Designing an antibody against a Flammeovirga FeoA-like domain

The target is a ferrous iron transporter FeoA-like domain-containing protein from Flammeovirga, possibly one domain of it: MISLDTLPIGVVGIISEFSDKVVGSRLIELGLYPGKRIQVVRKAPFNGGLYIKSDKNAFAIGLTEAKSVFTTTD

The starting binder is an antibody Fv with a heavy and a light chain: VH: EVQLVESGGGLVQPDGSLRLSCAVSGYTNVGTLTINWIRQAPGKGLEWVASVLPLGFKYYNPSVKGRITISRDDSKNTFYLQMNSLRAEDTAVYYCARTGVGDGGGPFDVWGQGTLVTVSS VL: DIQLTQSPSSLSASVGDRVTITCRASQSLILFSINALNWYQQKPGKAPKLLIYAASSLQSGVPSRFSGSGSGTDFTLTISSLQPEDFATYYCQQTRDLPYTFGQGTKVEIK

The predicted pose of the binder on its target:
Amino acid sequence: MISLDTLPIGVVGIISEFSDKVVGSRLIELGLYPGKRIQVVRKAPFNGGLYIKSDKNAFAIGLTEAKSVFTTTD
Amino acid sequence: EVQLVESGGGLVQPDGSLRLSCAVSGYTNVGTLTINWIRQAPGKGLEWVASVLPLGFKYYNPSVKGRITISRDDSKNTFYLQMNSLRAEDTAVYYCARTGVGDGGGPFDVWGQGTLVTVSS
Amino acid sequence: DIQLTQSPSSLSASVGDRVTITCRASQSLILFSINALNWYQQKPGKAPKLLIYAASSLQSGVPSRFSGSGSGTDFTLTISSLQPEDFATYYCQQTRDLPYTFGQGTKVEIK
């Protein structure tokens, strides 16, 4: 299990859990829930955040929030 | 035009049970809603009780630990708060409120008018 | 838990007055680069009504005399010119962390 901020660009991750429940609740409301496939599309320079995608939707997320999102890559 | 209407309040004895309902109208995809329950004891402030998210994810205030169950029935556009082992301190007006969509503030942007629960002492 | 302390607990004011209410959080409310702090108005016998979300964003349908400011731990609700319908109790709320919590309220009364 690795946190979303460490998921390599282009690698498909499967959301497994959230260590910050409020980050989790906001992501669930956007359709990003445990079992959902996600992928980092870009990383902002100088630790500026991540641009992620799932299905047809794309999102920006900060590194602090991304550290609380855990994924598996199998 | 989204409306929330609570029902199911009333007078109940200590250690009793009660199920509150929150009926949603004016919205076509109830499955995307997050519904919250908030209570207010007479003359007191607001206390968040529980939330139910899309797909049935749930969170509870530790203060109601093990006594309260939140649920949803999207086919009936209705959300429920099952309250067990009721105590005098559970006497309050219970509101349901939806979490507003948008940019991460998580406000409760639509509220019902509330239903009163009175636990006789 | 995140504690919210409002100041003052009550105030008396006249129609036309400028009113400020503060809310101090025990921890930073920053989440997704926004402040997860909301303001509500409640009149007796009525449900709360959302006024301000994300510290400074005015909810649709709320008069522009209401404004919110602040960041991190210190927040302010301002009513620029108090109207008769503004006599109510005002609550701040944080949604940064569970359990969600409200301030103790500020009652605004007619002088």

The site is mostly helical, comprising target Lys21, Val22, Val23, Ser25, Arg26, Ile28, Glu29, Thr64 and Glu65, with Asp20, Tyr33 and Pro34 in loops. All structures and binding outcomes here are computational estimates, and none has been measured. Antibody residues are numbered sequentially along each chain.

At the start, heavy Thr34 hydrogen-bonds to target Glu29, while heavy CDR2 lies against target Lys21, Ser25, Ile28, Tyr33 and Pro34. Light CDR1 covers target Val22, Val23 and Glu65. Both CDR3 loops hydrogen-bond to target Arg26, and light Arg96 forms a salt bridge with target Asp20. Each variant is compared with the template, the best design so far.

With heavy Leu53Val + heavy Phe57Leu + light Arg96Ser, predicted affinity falls sharply. In the template, heavy Leu53 and Phe57 flank target Ile28, and light Arg96 pairs with target Asp20. The variant cannot be placed reliably on the target, so its contacts are unknown. Shrinking two hydrophobic side chains while removing a salt bridge plausibly takes away too much, and the starting design remains the template.

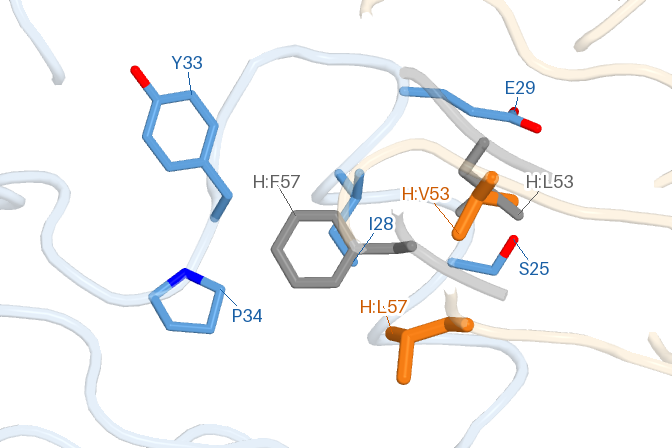
Heavy Leu53Val and Phe57Leu near target Ser25, Ile28 and Pro34, with old side chains gray, new ones orange and target residues blue. These views use one predicted model apiece and draw its polar contacts as dashes; some don't hold up in repeat predictions, and the text doesn't count them.

Heavy Leu55Lys + Phe57Tyr improves predicted binding, and both mutations enter the template. The partners stay the same: heavy position 55 rests on target Tyr33, and heavy 57 on target Ile28 and Pro34. Lysine can lay its methylenes on an aromatic ring, and tyrosine keeps the ring of phenylalanine. Their polar tips may suit a partly exposed edge, but the contacts do not show which mutation helps or why.

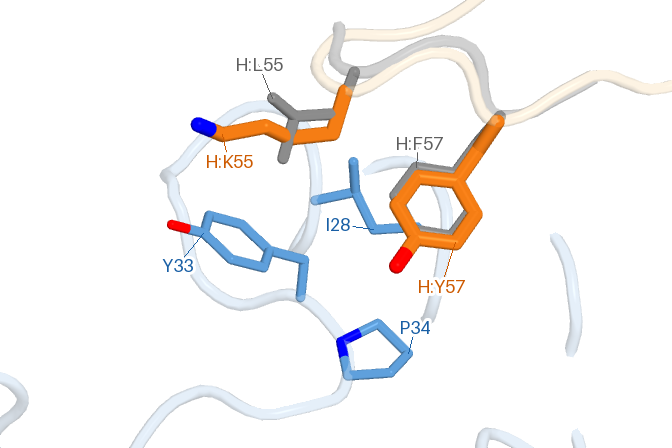
Heavy Leu55Lys and Phe57Tyr beside target Ile28, Tyr33 and Pro34.

For light Leu98Phe, predicted binding is stronger. In the template this CDR3 leucine touches only target Lys21, whereas phenylalanine spans Lys21, Val22 and Ser25. Heavy Tyr59 shifts from target Lys21 to Ser25, heavy Leu53 reaches target Glu29, and light Thr95 adds a hydrogen bond to target Arg26. The ring appears to cover this stretch of helix more fully, and it is kept.

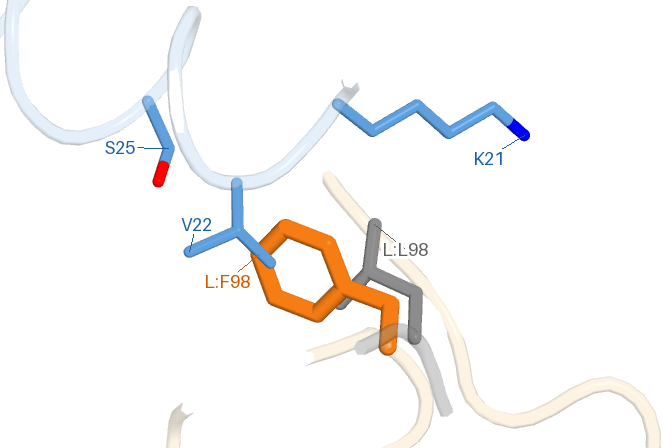
Light Leu98Phe with target Lys21, Val22 and Ser25.

Predicted affinity rises with light Leu31Ile, which joins the template. This CDR1 leucine touches target Val22, and isoleucine touches both Val22 and Val23. Meanwhile light Phe32 loses target Leu27 and Ile61, and light Thr95 gives up its added hydrogen bond. The two side chains are isomers, so the benefit probably comes from shape, with branching close to the backbone suiting this hydrophobic patch.

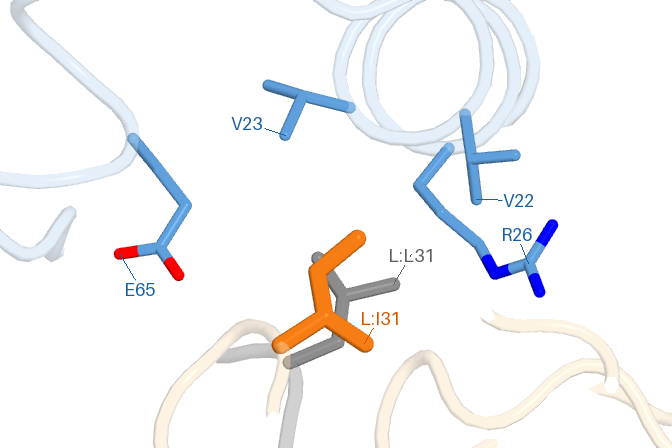
Light Leu31Ile among target Val22, Val23, Arg26 and Glu65.

Heavy Thr34Ser + light Asp97Thr + light Phe98Trp gives much weaker predicted binding and is dropped. Serine preserves the hydrogen bond to target Glu29, and threonine removes a negative charge near target Asp20, so both look harmless. Tryptophan retains target Lys21 and Val22 but misses Ser25, and heavy Tyr57 loses a contact that it makes with target Tyr33 in the template. The larger ring may fit poorly, though it is not tested alone.

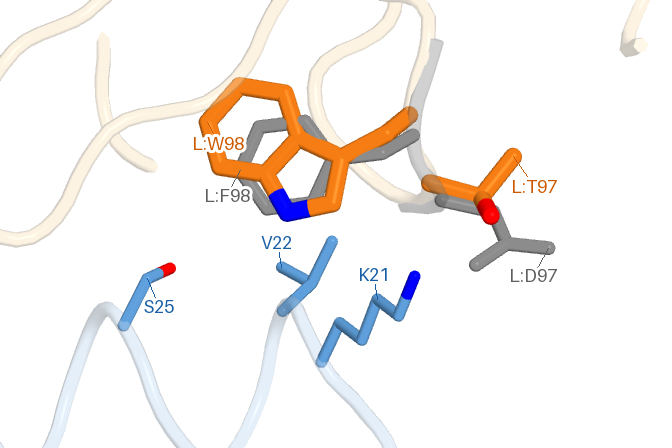
Light Asp97Thr and Phe98Trp near target Lys21, Val22 and Ser25.

Predicted binding is reduced by heavy Pro54Ala + Lys55Val + Gly105Ser. Heavy Pro54 lies against target Glu29, while alanine has no consistent partner. Valine lacks the reach of lysine, leaving target Tyr33 and only grazing Ile28. Heavy position 105 brushes target Arg26 either way. Lost CDR2 packing is the likely cost, and the template stands.

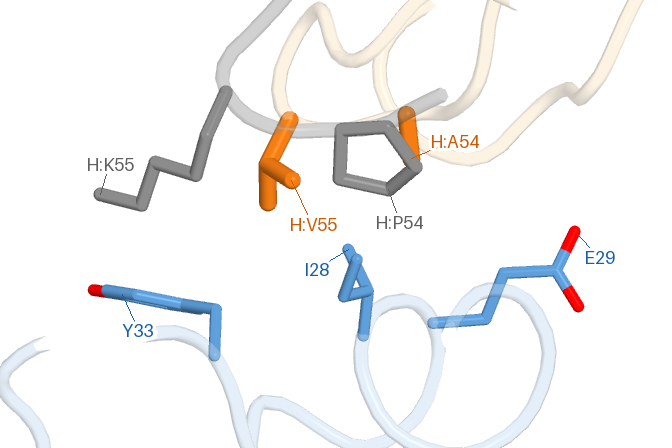
Heavy Pro54Ala and Lys55Val with target Ile28, Glu29 and Tyr33.

Heavy Thr34Gly + Tyr57Phe makes predicted affinity fall steeply, and neither mutation is kept. Glycine has no hydroxyl to offer target Glu29, so that hydrogen bond disappears, although heavy Thr99 now touches the glutamate. Phenylalanine meets target Ile28, Tyr33 and Pro34 just as tyrosine does. The missing bond is the more visible loss, but either mutation could contribute.

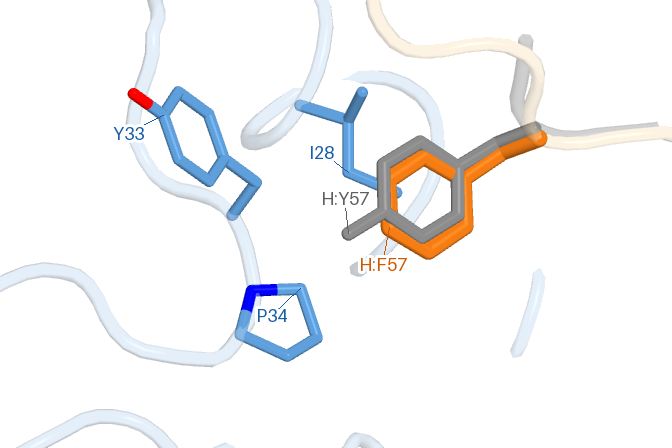
Heavy Tyr57Phe against target Ile28, Tyr33 and Pro34.

With heavy Pro54Thr + Tyr59Phe + Gly106Leu, predicted binding is far weaker, so the template is unchanged. Some contacts grow: heavy Phe59 adds target Lys21 to Ser25, and heavy Leu106 reaches target Arg26 and Glu29, where glycine only skims Arg26. However, heavy position 54 leaves target Glu29, heavy Tyr57 leaves target Tyr33, and light Ile31 trades both target valines for Arg26. Added bulk in heavy CDR3 may disturb the fit across both chains.

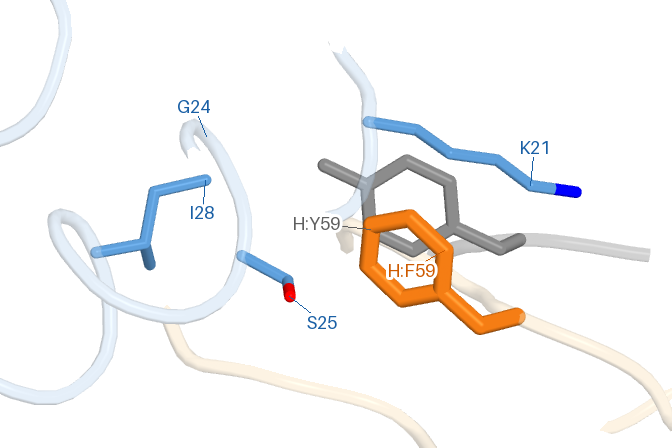
Heavy Tyr59Phe near target Lys21, Gly24, Ser25 and Ile28.

The variant heavy Gly105Asn + light Phe32Leu + light Thr95Ile shows greatly reduced predicted binding and is discarded. Backbone hydrogen bonds survive, from light 32 to target Glu65 and from light 95 to target Arg26, and heavy 105 still hardly meets Arg26. Leucine, however, misses target Val23. The salt bridge to target Asp20 also goes, as do the contacts of heavy Pro54 with target Glu29 and heavy Tyr57 with target Tyr33. Such scattered losses suggest a shift of the whole interface.

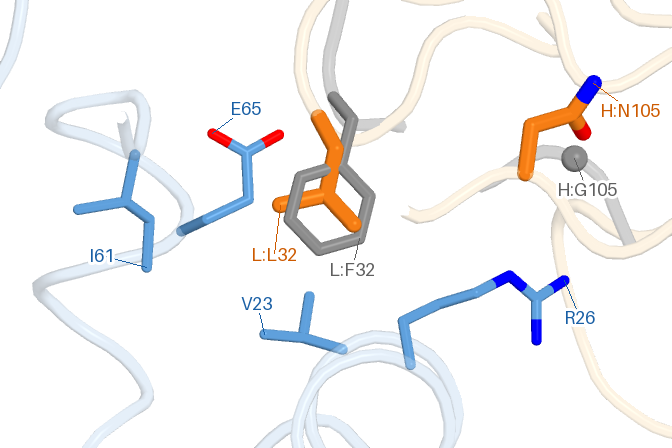
Light Phe32Leu and heavy Gly105Asn with target Val23, Arg26, Ile61 and Glu65.

With heavy Pro107Glu + light Ala36Asn + light Phe98Tyr, predicted affinity rises, and all three are carried forward. Light Tyr98 keeps the ring contacts and adds a hydrogen bond to target Ser25. Light Asn36 hydrogen-bonds to target Arg26, which alanine does not reach, while heavy Gly104 and light Tyr100 give up their bonds to that arginine. Light Ile31 exchanges target Val22 for Glu65, and heavy Tyr59 regains target Lys21. Heavy 107 has no lasting target contact before or after. The new hydrogen bonds are a plausible explanation, but the credit cannot be divided.

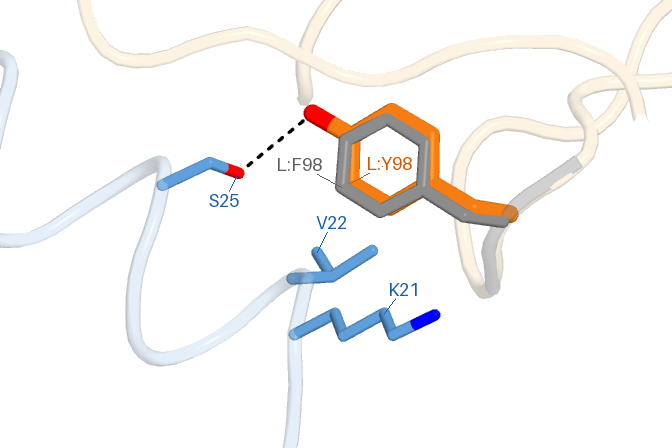
Light Phe98Tyr beside target Lys21, Val22 and Ser25.

Heavy Tyr57Phe + light Asn36Asp leaves predicted binding much weaker and is not adopted. Aspartate turns the hydrogen bond with target Arg26 into a salt bridge, and phenylalanine keeps the partners of tyrosine. Heavy Tyr59 loses target Ser25, light Ile31 returns from target Glu65 to Val22, and light Tyr100 bonds to target Arg26 again. These contacts do not explain so large a drop. Burying a carboxylate may be costly, or the hydroxyl of heavy Tyr57 may matter, since both variants that remove it fare badly.

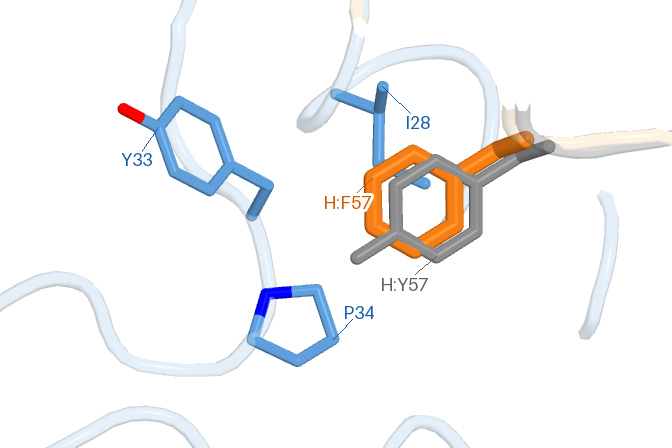
Heavy Tyr57Phe with target Ile28, Tyr33 and Pro34.

Predicted affinity falls a long way with heavy Thr34Arg + Leu53Tyr + Tyr59Thr, and the template stays. The original residues line the target helix from Lys21 to Glu29, and no dependable model of the new complex emerges. Two larger side chains may crowd target Glu29, while threonine is probably too short to replace the ring on target Lys21 and Ser25.

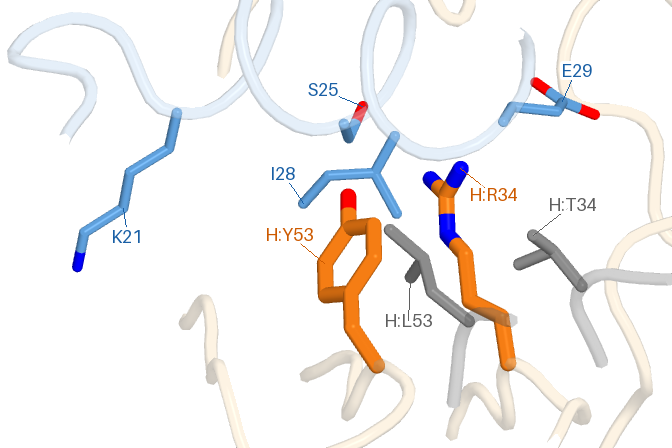
Heavy Thr34Arg and Leu53Tyr near target Lys21, Ser25, Ile28 and Glu29.

For light Ile31Leu + Phe32Met + Tyr98Leu, predicted binding is weaker, and the variant is set aside. Methionine keeps the partners of phenylalanine, and light Leu31 touches both target valines but not Glu65. Light Leu98 holds only target Lys21, losing Val22 and the hydrogen bond to Ser25, and heavy Tyr59 leaves target Ser25 too. The result agrees with the earlier single mutations at light 31 and 98.

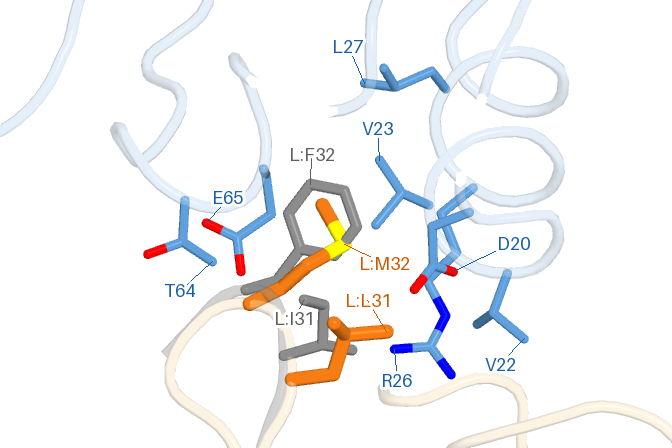
Light Ile31Leu and Phe32Met near target Val22, Val23, Arg26 and Glu65.

Heavy Thr34Arg + Pro54Arg reduces predicted binding severely and is rejected. Heavy Arg34 replaces the hydrogen bond to target Glu29 with a salt bridge, and heavy Arg54 touches target Ile28 as well as Glu29. The contacts look favorable and do not account for the result. Two neighboring positive charges, or the loss of proline's restraint on the loop, may outweigh the charge pairing.

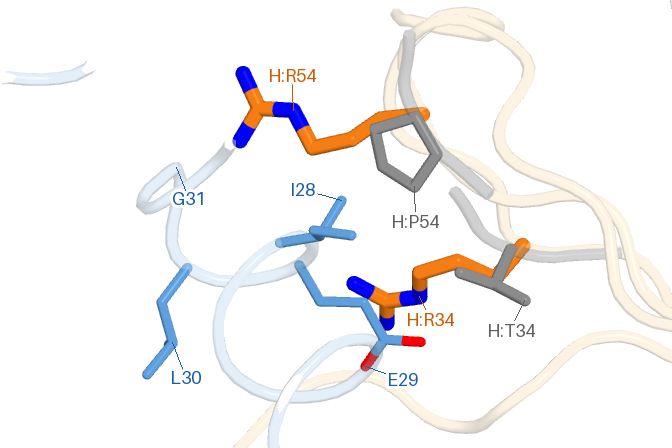
Heavy Thr34Arg and Pro54Arg around target Ile28, Glu29, Leu30 and Gly31.

With light Ile31Tyr, predicted affinity falls sharply, so isoleucine stays. Isoleucine touches target Val23 and Glu65, whereas tyrosine lies on Asp20, Val22 and Val23 and hydrogen-bonds to Asp20. Light Arg96 loses its salt bridge to that same aspartate. Since this is a single mutation, the tyrosine is responsible, probably because its long side chain displaces a more valuable interaction.

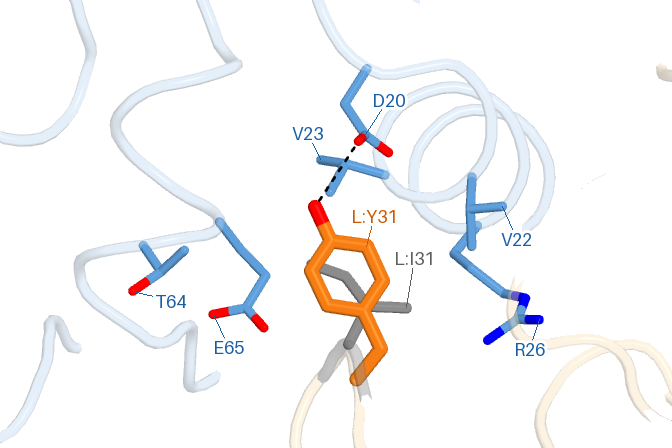
Light Ile31Tyr among target Asp20, Val22, Val23 and Glu65.

Heavy Thr34Arg + light Asn36Gln + light Thr95Asp gives far weaker predicted binding and is not kept. In the template, heavy Thr34 bonds to target Glu29, while light Asn36 and the backbone of light Thr95 bond to target Arg26. The variant has no trustworthy placement, so any explanation is tentative. Longer or newly charged side chains may upset both polar anchors at once.

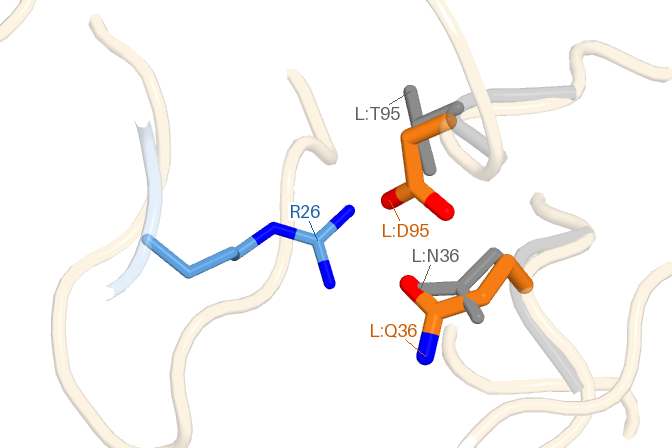
Light Asn36Gln and Thr95Asp near target Arg26, with the variant laid onto the template's pose.

The best design therefore carries heavy Leu55Lys + Phe57Tyr + Pro107Glu and light Leu31Ile + Ala36Asn + Leu98Tyr. Its interface is modelled with confidence, and its predicted binding is far stronger than that of the starting design.

Its sequence is: VH: EVQLVESGGGLVQPDGSLRLSCAVSGYTNVGTLTINWIRQAPGKGLEWVASVLPKGYKYYNPSVKGRITISRDDSKNTFYLQMNSLRAEDTAVYYCARTGVGDGGGEFDVWGQGTLVTVSS VL: DIQLTQSPSSLSASVGDRVTITCRASQSLIIFSINNLNWYQQKPGKAPKLLIYAASSLQSGVPSRFSGSGSGTDFTLTISSLQPEDFATYYCQQTRDYPYTFGQGTKVEIK

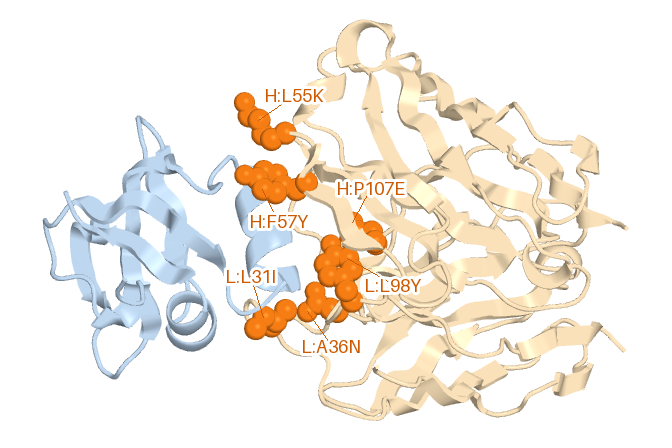
The whole final complex, with the target pale blue, the binder pale orange and side chains that differ from the start as orange spheres.

The predictions favor a binder that covers the target's helical face closely. The clearest evidence, from single mutations, is for isoleucine at light 31 beside target Val23, and for an aromatic ring at light 98 over target Lys21, Val22 and Ser25. The best design has tyrosine there, bonded to Ser25. It also keeps light Phe32 on target Val23, Arg26 and Glu65, and heavy Leu53, Pro54, Lys55, Tyr57 and Tyr59 along the surface from target Lys21 to Pro34.

Among the polar contacts, the predictions favor neutral partners for target Arg26, namely light Asn36 and the backbones of light Thr95 and heavy Gly105. They also favor heavy Thr34 at target Glu29, and the salt bridge from light Arg96 to target Asp20. Every variant replacing heavy Thr34 fares much worse, though always alongside other mutations.

The predictions argue against tyrosine at light 31 and, less directly, against tryptophan at light 98, shorter side chains in heavy CDR2 and bulk at the heavy CDR3 glycines. They also caution against adding an opposite charge simply because target Arg26 or Glu29 is nearby, since both variants that form such a salt bridge have much weaker predicted binding.